Target: ATP-dependent Clp protease adaptor protein ClpS from Agrococcus, MSEVEQPSDTWSTVLWDDEVTLQPYVVHVLMHRFGLTRERALELMELAQRDGRAVVAHGAREEQEMHVAGLHGDGLLATLERAAS
Binder: the starting nanobody, QVQLQESGGGLVQAGGSLRLSCAASGNTFGILIWGWYRQAPGKEREFVAGINRRGKTTYADSVKGRFTISRDNAKNTVYLQMNSLKPEDTAVYYCAVLAPVVTGPLPYFQYWGQGTQVTVSS

Structure prediction before any mutation:
Amino acid sequence: MSEVEQPSDTWSTVLWDDEVTLQPYVVHVLMHRFGLTRERALELMELAQRDGRAVVAHGAREEQEMHVAGLHGDGLLATLERAAS
Amino acid sequence: QVQLQESGGGLVQAGGSLRLSCAASGNTFGILIWGWYRQAPGKEREFVAGINRRGKTTYADSVKGRFTISRDNAKNTVYLQMNSLKPEDTAVYYCAVLAPVVTGPLPYFQYWGQGTQVTVSS
């Protein structure tokens, strides 16, 4: 790799739209798990609903693994994805 | 718990088409999300396309309009129709699913196939 842009270990927590989860609950989880404002949490929830999925956090792998596990524990659908370089 | 087998990869000229398949076996009733990812040489694995249980699809910007994800519930199989292929699409393509776990404290786990090679020559 001749040029360095972002660390290769940058990872994303991806929230997926799901057919049974109430919107206020999704907003609540995003606010409390990620420290987001209500406005930002609503924006991400709407993005996931509209596009099928949305990136809700990014950073170190271990942190994003914990976020994905936490979202799963909250009953939400999430995946861990490496950020593109 | 869930086993995935990709097929349909190969060598194709730029502008050509391929159709990838991913057959799921095991406890497939619980699959919530099907996805395709790819990893090109020297790059990290990236998202390509996904489909949920309601049939809602999502695509990476780089493949929108060229790739189509679909599924056949009777066969427990998802497909990736790849049209207008470019050399930049060359990668190992992986199928992945998000499905419930049988044991442990967490309700879901992401299962991965072994991958199928797609090579697009110019």
């Amino acid at each position: 790799m001749s040029e360095v842009e972002q660390p290769s270990d940058t990872w994303s927590t991806v929230l997926w739209d799901d057919e049974v989860t109430l919107q206020p609950y999704v907003v609540h989880v995003l606010m409390h798990r990620f420290g987001l404002t209500r406005e930002r949490a609503l924006e991400l929830m709407e993005l996931a609903q509209r596009d099928g999925r949305a990136v809700v956090a990014h950073g170190a792998r271990e942190e994003q693994e914990m976020h994905v596990a936490g979202l799963h524990g909250d009953g939400l659908l999430a995946t861990l994805e490496r950020a593109a370089s | 718990q869930v086993q995935l087998q990709e097929s349909g990869g190969g060598l194709v000229q730029a502008g050509g088409s391929l159709r990838l398949s991913c057959a799921a076996s095991g406890n497939t009733f619980g699959i919530l999300i099907w996805g395709w990812y790819r990893q090109a040489p020297g790059k990290e694995r990236e998202f390509v396309a996904g489909i949920n249980r309601r049939g809602k699809t999502t695509y990476a910007d780089s493949v929108k309009g060229r790739f189509t994800i679909s599924r056949d519930n009777a066969k427990n199989t998802v497909y990736l129709q790849m049209n207008s292929l470019k050399p930049e699409d060359t990668a190992v393509y992986y199928c992945a699913v998000l499905a419930p776990v049988v044991t442990g404290p967490l309700p879901y786990f992401q299962y991965w196939g072994q991958g199928t090679q797609v090579t697009v020559s110019s």
Everything said here about structure and binding comes from computer prediction, not from measurement.

### Variant 1: positions 108 and 110

What happens when two residues of the third binding loop, CDR3, change together: tyrosine 108 to isoleucine and glutamine 110 to glutamate? In the starting design, Tyr108 lies against the target's His72 and Leu77, while Gln110 rests on the target's Thr79.

Prediction: the variant is a better predicted binder and becomes the working design. Ile108 keeps both neighbors, adds the target's Gly75, and gains a backbone-to-backbone hydrogen bond with His72. Glu110 only grazes Thr79, and the binder's Pro107 lets go of His72. The new hydrogen bond may be what helps, though the two changes are not separated.

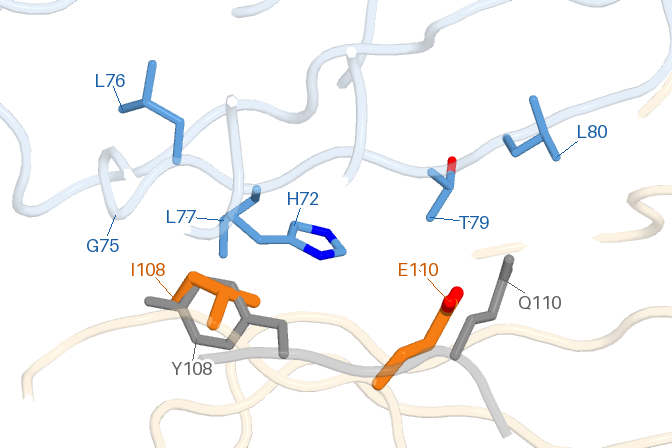
Tyrosine 108 to isoleucine and glutamine 110 to glutamate in close-up, old side chains gray, new ones orange, and target residues including His72, Leu77 and Thr79 blue. Throughout, dashed lines are the polar contacts of just the one model drawn; the text goes by what most predictions agree on, which may be fewer bonds.

### Variant 2: positions 32 and 57

Can a large aromatic ring do more in CDR1? The changes are leucine 32 to tryptophan and, in CDR2, threonine 57 to aspartate. Leu32 sits against the target's Leu77; Thr57 has no steady contact with the target.

Prediction: predicted binding is reduced, and the working design stands. Trp32 holds Leu77 and reaches the target's Asp18 and Val20 as well, while Asp57 still meets nothing. Elsewhere, the binder's Thr58 loses its hydrogen bond to the target's Arg53. That loss may matter, but the contacts do not fully explain why a wider footprint scores no gain.

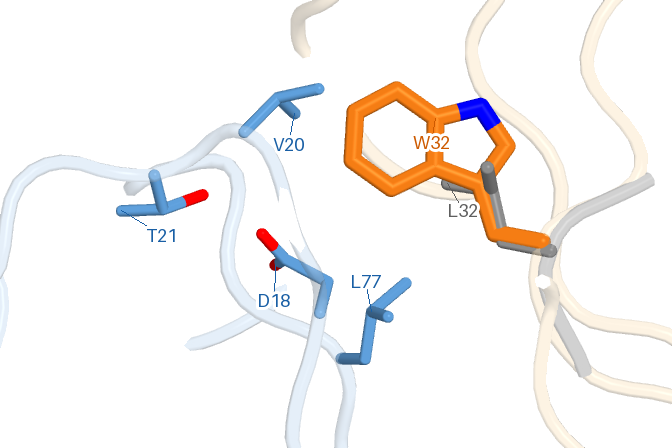
Close-up of leucine 32 to tryptophan, with the target's Asp18, Val20 and Leu77 among the residues drawn.

### Variant 3: positions 33 and 106

How much depends on the greasy residues Ile33 in CDR1 and Leu106 in CDR3? Here isoleucine 33 changes to proline and leucine 106 to serine. Ile33 nestles against the target's Trp16 and Leu77; Leu106 just reaches Gly75.

Prediction: computed binding goes down sharply, so the working design is kept. The model no longer places the binder with confidence, which leaves no new contacts to read. One likely factor is that serine puts a small polar group where leucine offered a greasy one, but the proline could equally be to blame.

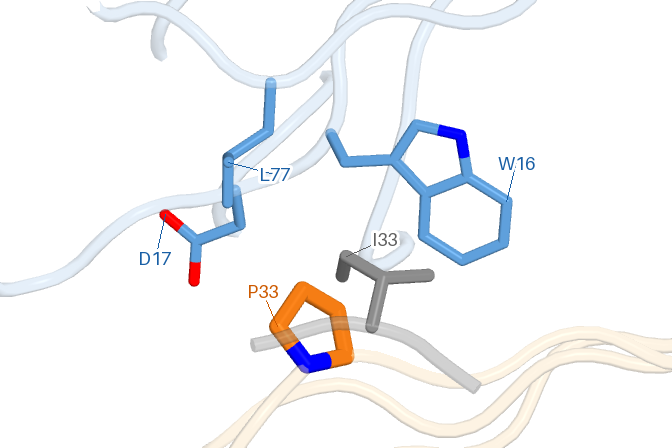
Close-up of isoleucine 33 to proline, with the target's Trp16, Asp17 and Leu77.

### Variant 4: positions 52 and 98

Do two modest swaps pass unnoticed? Asparagine 52 in CDR2 changes to serine, and leucine 98 in CDR3 to isoleucine. Asn52 lightly meets the target's Asp17, and Leu98 covers Leu77.

Prediction: this is a far poorer predicted binder, and the working design does not move. The binder's position becomes uncertain. Leucine and isoleucine are equally greasy and equal in size, so the earlier contacts do not explain so large a drop.

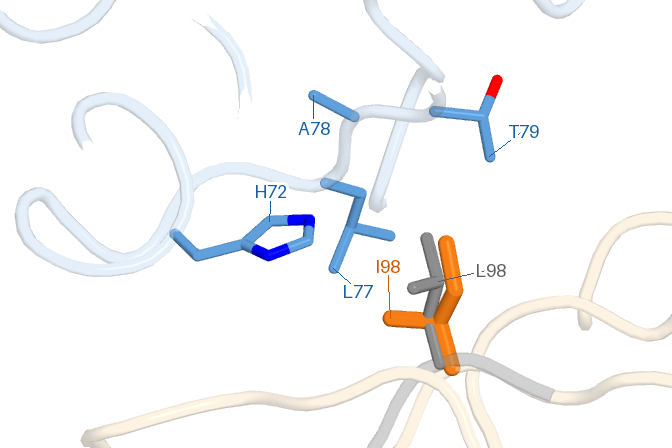
Close-up of leucine 98 to isoleucine, with the target's His72, Leu77, Ala78 and Thr79.

### Variant 5: positions 50, 54, 98 and 108

What if both CDR2 and CDR3 change? Glycine 50 becomes aspartate, arginine 54 lysine, leucine 98 phenylalanine and isoleucine 108 glycine. Gly50 skims the target's Trp16. Arg54 forms a salt bridge with Asp17 and lies along Glu19. Leu98 covers Leu77, and Ile108 holds His72, Gly75 and Leu77.

Prediction: predicted binding is greatly reduced; the working design remains. No dependable placement emerges. Glycine 108 has no side chain with which to cover Leu77, a plausible part of the loss, but four changes share the result.

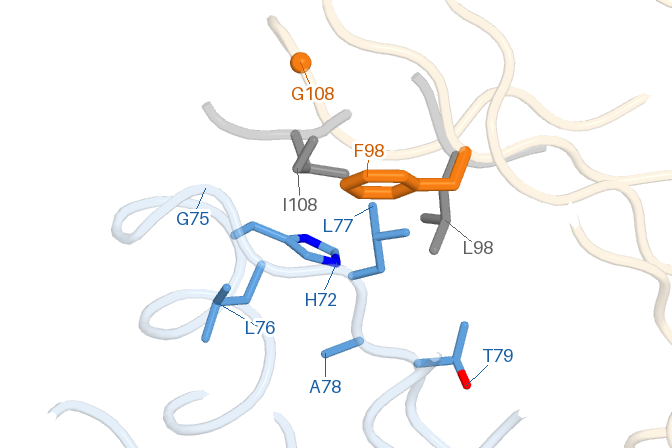
Leucine 98 to phenylalanine and isoleucine 108 to glycine, with the variant laid onto the earlier design's pose, near the target's His72, Gly75 and Leu77.

### Variant 6: positions 33 and 107

Is any greasy residue good enough at position 33? Isoleucine 33 changes to leucine, alongside proline 107 to lysine in CDR3. Ile33 bridges the target's Trp16 and Leu77; Pro107 lightly meets His72 and Gly73.

Prediction: the variant is a poorer predicted binder and is set aside. Leu33 keeps Trp16 but loses Leu77, while Lys107 settles against Gly73. The lost greasy contact probably costs something, although lysine's share is unknown.

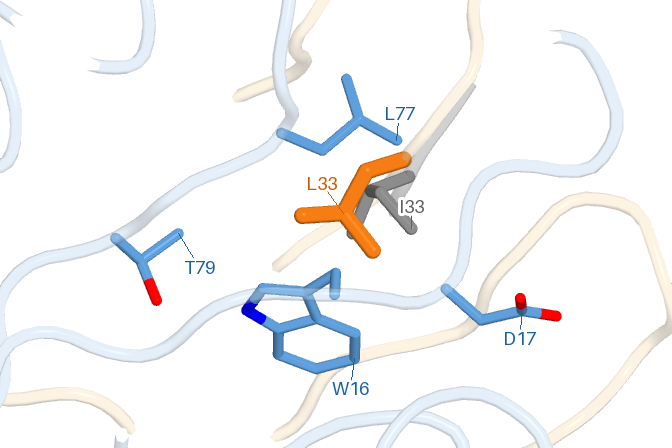
Close-up of isoleucine 33 to leucine, with the target's Trp16 and Leu77 among the residues drawn.

### Variant 7: positions 56 and 58

What do two polar CDR2 residues contribute? Lysine 56 changes to leucine and threonine 58 to glycine. The side chain of Lys56 hydrogen-bonds to the target's backbone at Gln49 and Arg50 and rests on Asp51 and Gly52. Thr58 hydrogen-bonds to Arg53 and lies against it.

Prediction: computed binding goes up, and this becomes the working design. Leu56 keeps only Gly52, and Gly58 scarcely meets Trp16 and Arg53. The gains are in the binder's framework: Glu44 reaches the target's Arg61, Arg45 makes a backbone hydrogen bond to Arg61, and Glu46 forms a salt bridge with Arg82. These opposite-charge pairings may outweigh the local losses; which change allows them is not settled.

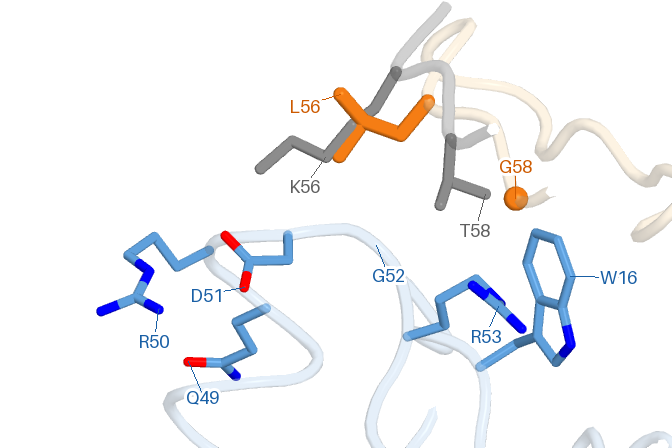
Close-up of lysine 56 to leucine and threonine 58 to glycine, with the target's Gln49, Arg50, Gly52 and Arg53 among the residues drawn.

### Variant 8: positions 58 and 108

Does a small polar group at 58 suit the new arrangement, and does tyrosine fit again at 108? The changes are glycine 58 to serine and isoleucine 108 to tyrosine. Gly58 has only slight contact with Trp16 and Arg53; Ile108 has its backbone hydrogen bond to His72 and covers His72, Gly75 and Leu77.

Prediction: this is a much poorer predicted binder, and the working design carries on. Ser58 hydrogen-bonds to the target's backbone at Asp51 and lies on Arg53. Tyr108 keeps its three neighbors but not the backbone bond. In the framework, Arg45 loses its hydrogen bond to Arg61, and Glu44 trades Arg61 for Arg82. Losing those two hydrogen bonds is a likely cost, not traceable to either change alone.

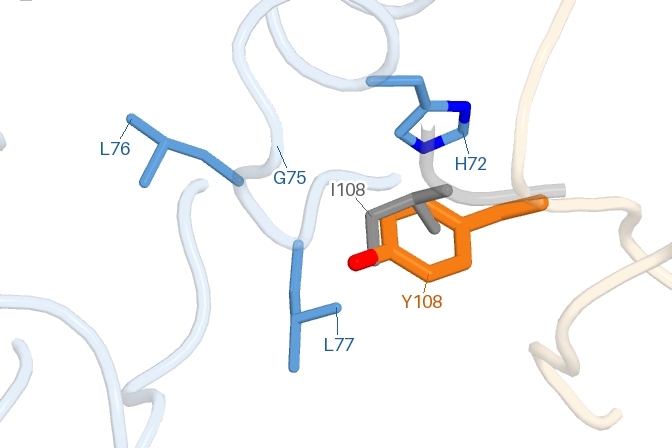
Close-up of isoleucine 108 to tyrosine, with the target's His72, Gly75, Leu76 and Leu77.

### Variant 9: positions 53, 58, 107 and 108

Can greasier loops compensate for a lost charge? Arginine 53 changes to isoleucine, glycine 58 to aspartate, proline 107 to valine and isoleucine 108 to valine. Arg53 of the binder brushes the target's Glu19, Gly58 comes near Trp16 and Arg53, Pro107 covers Gly73, and Ile108 holds His72, Gly75 and Leu77.

Prediction: computed binding falls a long way, and the working design is unchanged. The predicted pose is unreliable. Isoleucine 53 cannot offer Glu19 an opposite charge, which may contribute, but the blame cannot be divided among four changes.

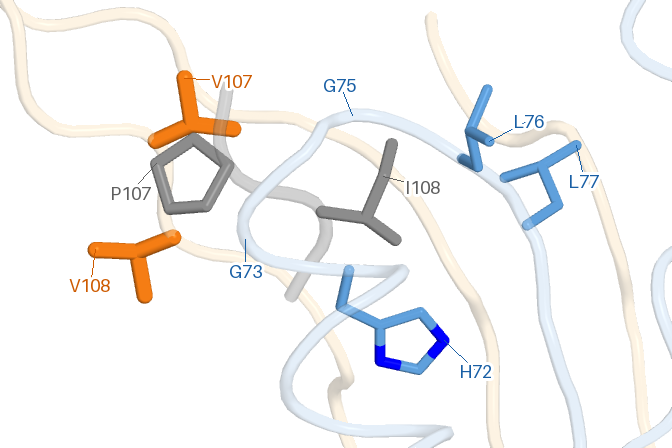
Proline 107 to valine and isoleucine 108 to valine, with the variant laid onto the earlier design's pose, near the target's His72, Gly73 and Leu77.

### Variant 10: positions 32 and 58

What does a positive charge do at position 58? Glycine 58 changes to lysine, together with leucine 32 to valine. Gly58 stays lightly in touch with Trp16 and Arg53, and Leu32 covers Leu77.

Prediction: predicted binding is strongly reduced; the working design holds its place. Val32 still covers Leu77, but Lys58 lies against the target's Arg53, and the whole pose shifts. The framework contacts from Glu44 and Arg45 to Arg61, and from Glu46 to Arg82, disappear. Repulsion between two positive side chains is a reasonable suspect.

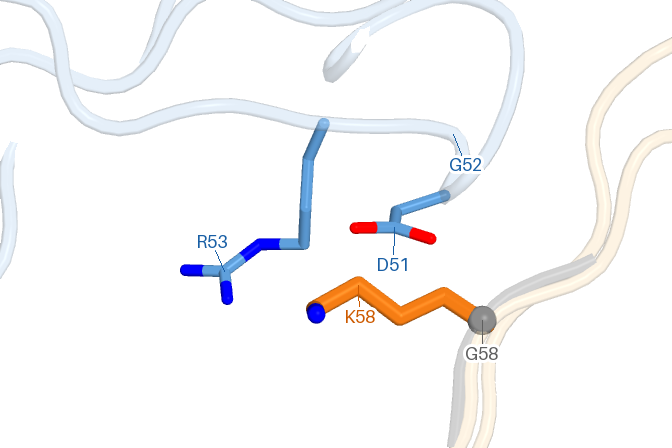
Close-up of glycine 58 to lysine, with the old binder laid onto the new pose, near the target's Asp51, Gly52 and Arg53.

### Variant 11: positions 51, 59, 98 and 105

Is there room for more aromatic bulk? Isoleucine 51 and tyrosine 59, both in the CDR2 region, change to tryptophan; in CDR3, leucine 98 changes to tyrosine and proline 105 to threonine. Ile51 slightly meets Trp16, Tyr59 slightly meets Arg53, Leu98 covers His72 and Leu77, and Pro105 lies near Gly75.

Prediction: the variant is a far poorer predicted binder, so nothing is carried forward. The model finds no pose it can trust. Added bulk at three positions may be hard to fit, though no single change can be singled out.

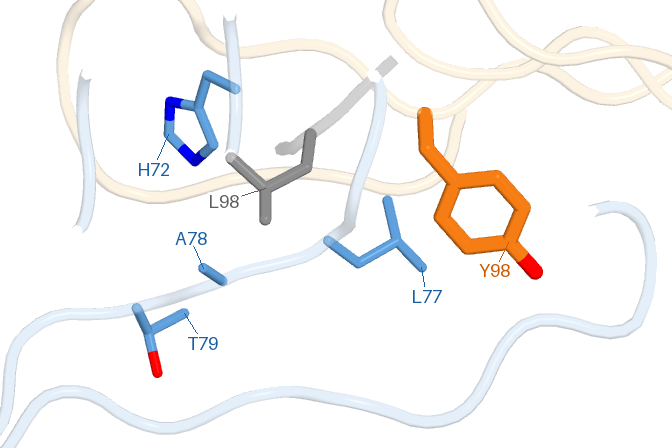
Close-up of leucine 98 to tyrosine, with the target's His72, Leu77, Ala78 and Thr79.

### Variant 12: positions 58 and 59

If lysine meets a like charge at Arg53, do negative residues do better? Glycine 58 and tyrosine 59 both change to glutamate. Each has only a light contact with the target's Arg53, and Gly58 also comes near Trp16.

Prediction: computed binding goes down heavily, and the working design persists. The binder's placement is lost to confidence. Opposite charge is evidently not enough here; glutamate's size in place of glycine may be the difficulty.

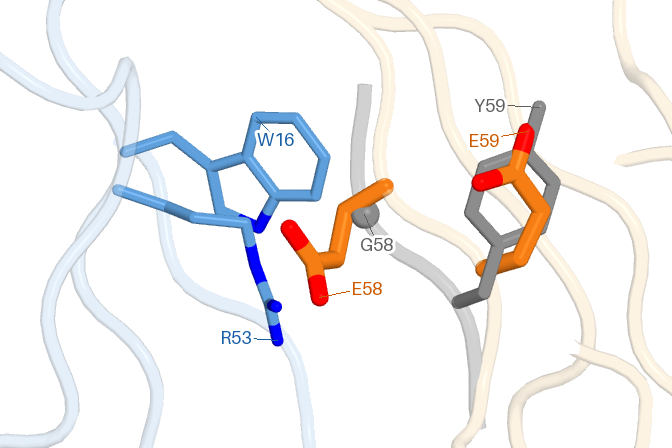
Close-up of glycine 58 to glutamate and tyrosine 59 to glutamate, with the target's Trp16 and Arg53.

### Variant 13: positions 53 and 108

What if a charge is reversed in CDR2 while CDR3 becomes more polar? Arginine 53 changes to aspartate and isoleucine 108 to histidine. Arg53 grazes the target's Glu19; Ile108 bonds to the backbone of His72 and covers His72, Gly75 and Leu77.

Prediction: predicted binding is far weaker, and the working design survives. Again the pose is not reliable. Aspartate would bring a negative charge toward the negative Glu19, a likely penalty, but histidine 108 may weigh just as much.

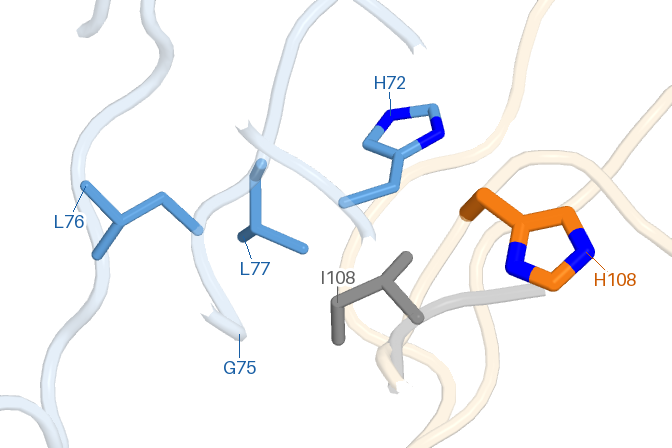
Isoleucine 108 to histidine, with the variant laid onto the earlier design's pose, near the target's His72, Gly75, Leu76 and Leu77.

### Variant 14: positions 33, 50, 58 and 98

Do the two CDR2 glycines tolerate side chains? Glycine 50 changes to glutamate and glycine 58 to asparagine, with isoleucine 33 to leucine and leucine 98 to phenylalanine. Both glycines lie close to Trp16, and Gly58 to Arg53 too. Ile33 covers Trp16 and Leu77; Leu98 covers His72 and Leu77.

Prediction: this is a drastically poorer predicted binder, and the working design is retained. No firm placement results. Side chains where glycine has none may crowd the interface, but the other two changes cloud the reading.

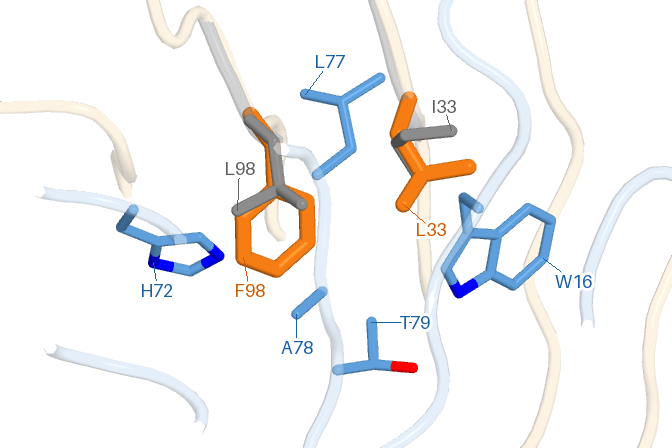
Isoleucine 33 to leucine and leucine 98 to phenylalanine, with the variant laid onto the earlier design's pose, near the target's Trp16, His72 and Leu77.

### Variant 15: positions 33, 50, 98 and 106

Can aromatic rings in CDR1 and CDR2 make up for polar residues in CDR3? Isoleucine 33 and glycine 50 change to phenylalanine, leucine 98 to serine and leucine 106 to histidine. Ile33 covers Trp16 and Leu77, Gly50 skims Trp16, Leu98 covers His72 and Leu77, and Leu106 rests on Asp74 and Gly75.

Prediction: computed binding drops severely; the working design stays in place. The pose cannot be trusted. Phenylalanine is much larger than glycine and may not fit at 50, but this set cannot isolate that effect.

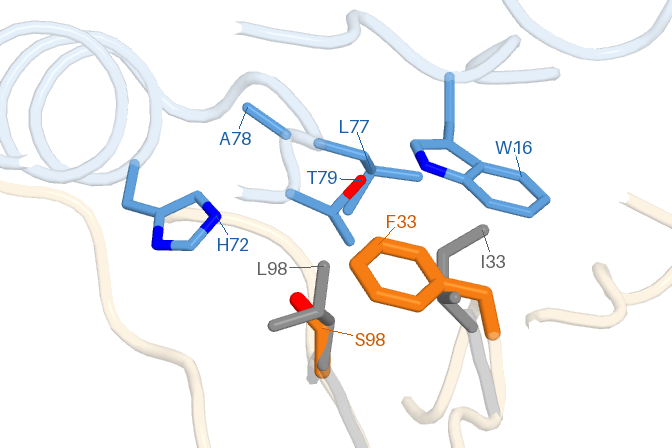
Isoleucine 33 to phenylalanine and leucine 98 to serine, with the variant laid onto the earlier design's pose, near the target's Trp16, His72 and Leu77.

### Variant 16: positions 56, 98, 102 and 109

What if polar groups replace two greasy contacts? Leucine 56 changes back to lysine, and in CDR3 leucine 98 changes to glutamine, valine 102 to proline and phenylalanine 109 to tyrosine. Leu56 rests on Gly52 and Leu98 on His72 and Leu77; Val102 and Phe109 have no steady target contact.

Prediction: the variant is a better predicted binder and becomes the working design. The side chain of Lys56 hydrogen-bonds to the target's backbone at Arg50 and lies along Asp51 and Gly52. Gln98 hydrogen-bonds to His72 and to the backbone of Ala78, giving up Leu77. Pro102 and Tyr109 still have no steady contact. Leu106 leaves Gly75, and Glu110 leaves His72. The new polar bonds probably outweigh these losses, though the four changes arrive together.

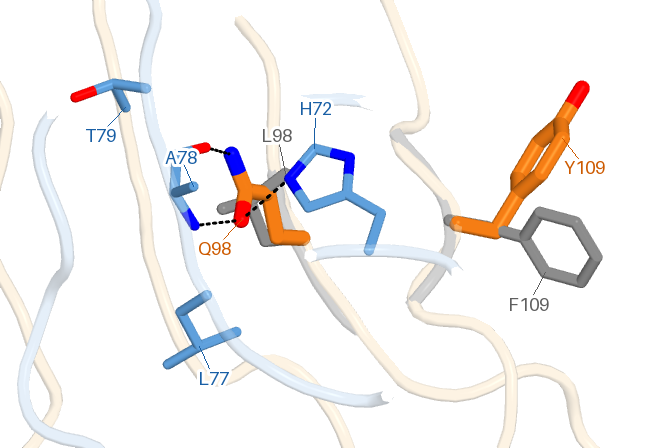
Close-up of leucine 98 to glutamine and phenylalanine 109 to tyrosine, with the target's His72, Leu77, Ala78 and Thr79.

### The design that comes out ahead

This last variant is the best overall, and a far better predicted binder than the starting nanobody. Its sequence is QVQLQESGGGLVQAGGSLRLSCAASGNTFGILIWGWYRQAPGKEREFVAGINRRGKTGYADSVKGRFTISRDNAKNTVYLQMNSLKPEDTAVYYCAVQAPVPTGPLPIYEYWGQGTQVTVSS

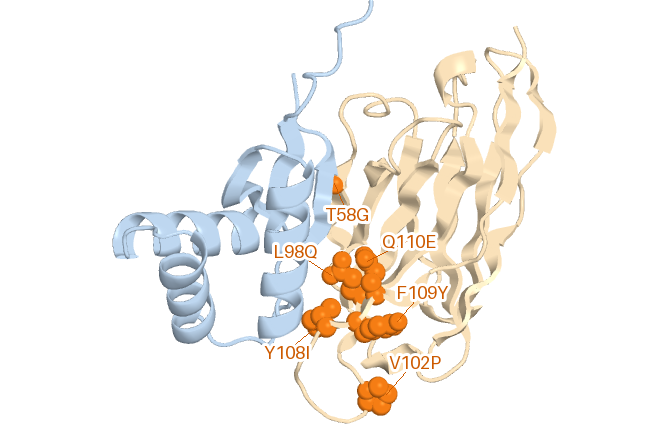
The whole final complex, target pale blue and binder pale orange, with the side chains that differ from the start shown as orange spheres.

### What this target wants from a binder

The predictions favor a greasy center around the target's Trp16 and Leu77. Ile33 covers both and Leu32 covers Leu77. Proline, leucine and phenylalanine at 33, and tryptophan and valine at 32, all appear in poorer variants, though always with other changes. At 108, isoleucine is favored: it covers Leu77 while its backbone bonds to His72. Tyrosine, glycine, valine and histidine there all accompany losses.

Around that center, polar partners help. Gln98 serves His72 and the backbone of Ala78 in the best design. Leucine also works at 98, but isoleucine, phenylalanine, tyrosine and serine come with large drops, so polarity alone is not the rule. Lys56 suits the exposed backbone at Arg50, although leucine also occurs in a successful variant.

At the framework edge, negative Glu44 and Glu46 face the target's positive Arg61 and Arg82. Neither is ever changed, so their value is inferred from contacts alone. Arg54 lies against the negative Glu19, and keeping Arg53 positive nearby also looks sensible.

What should a designer avoid? Side chains at Gly50 and Gly58 are the clearest warning: every replacement of these glycines, whether charged, polar or aromatic, goes with a poorer prediction. Polar replacements for Leu106 fare badly too. Since nearly every lesson comes from combined changes, each is best treated as a lead to test one change at a time.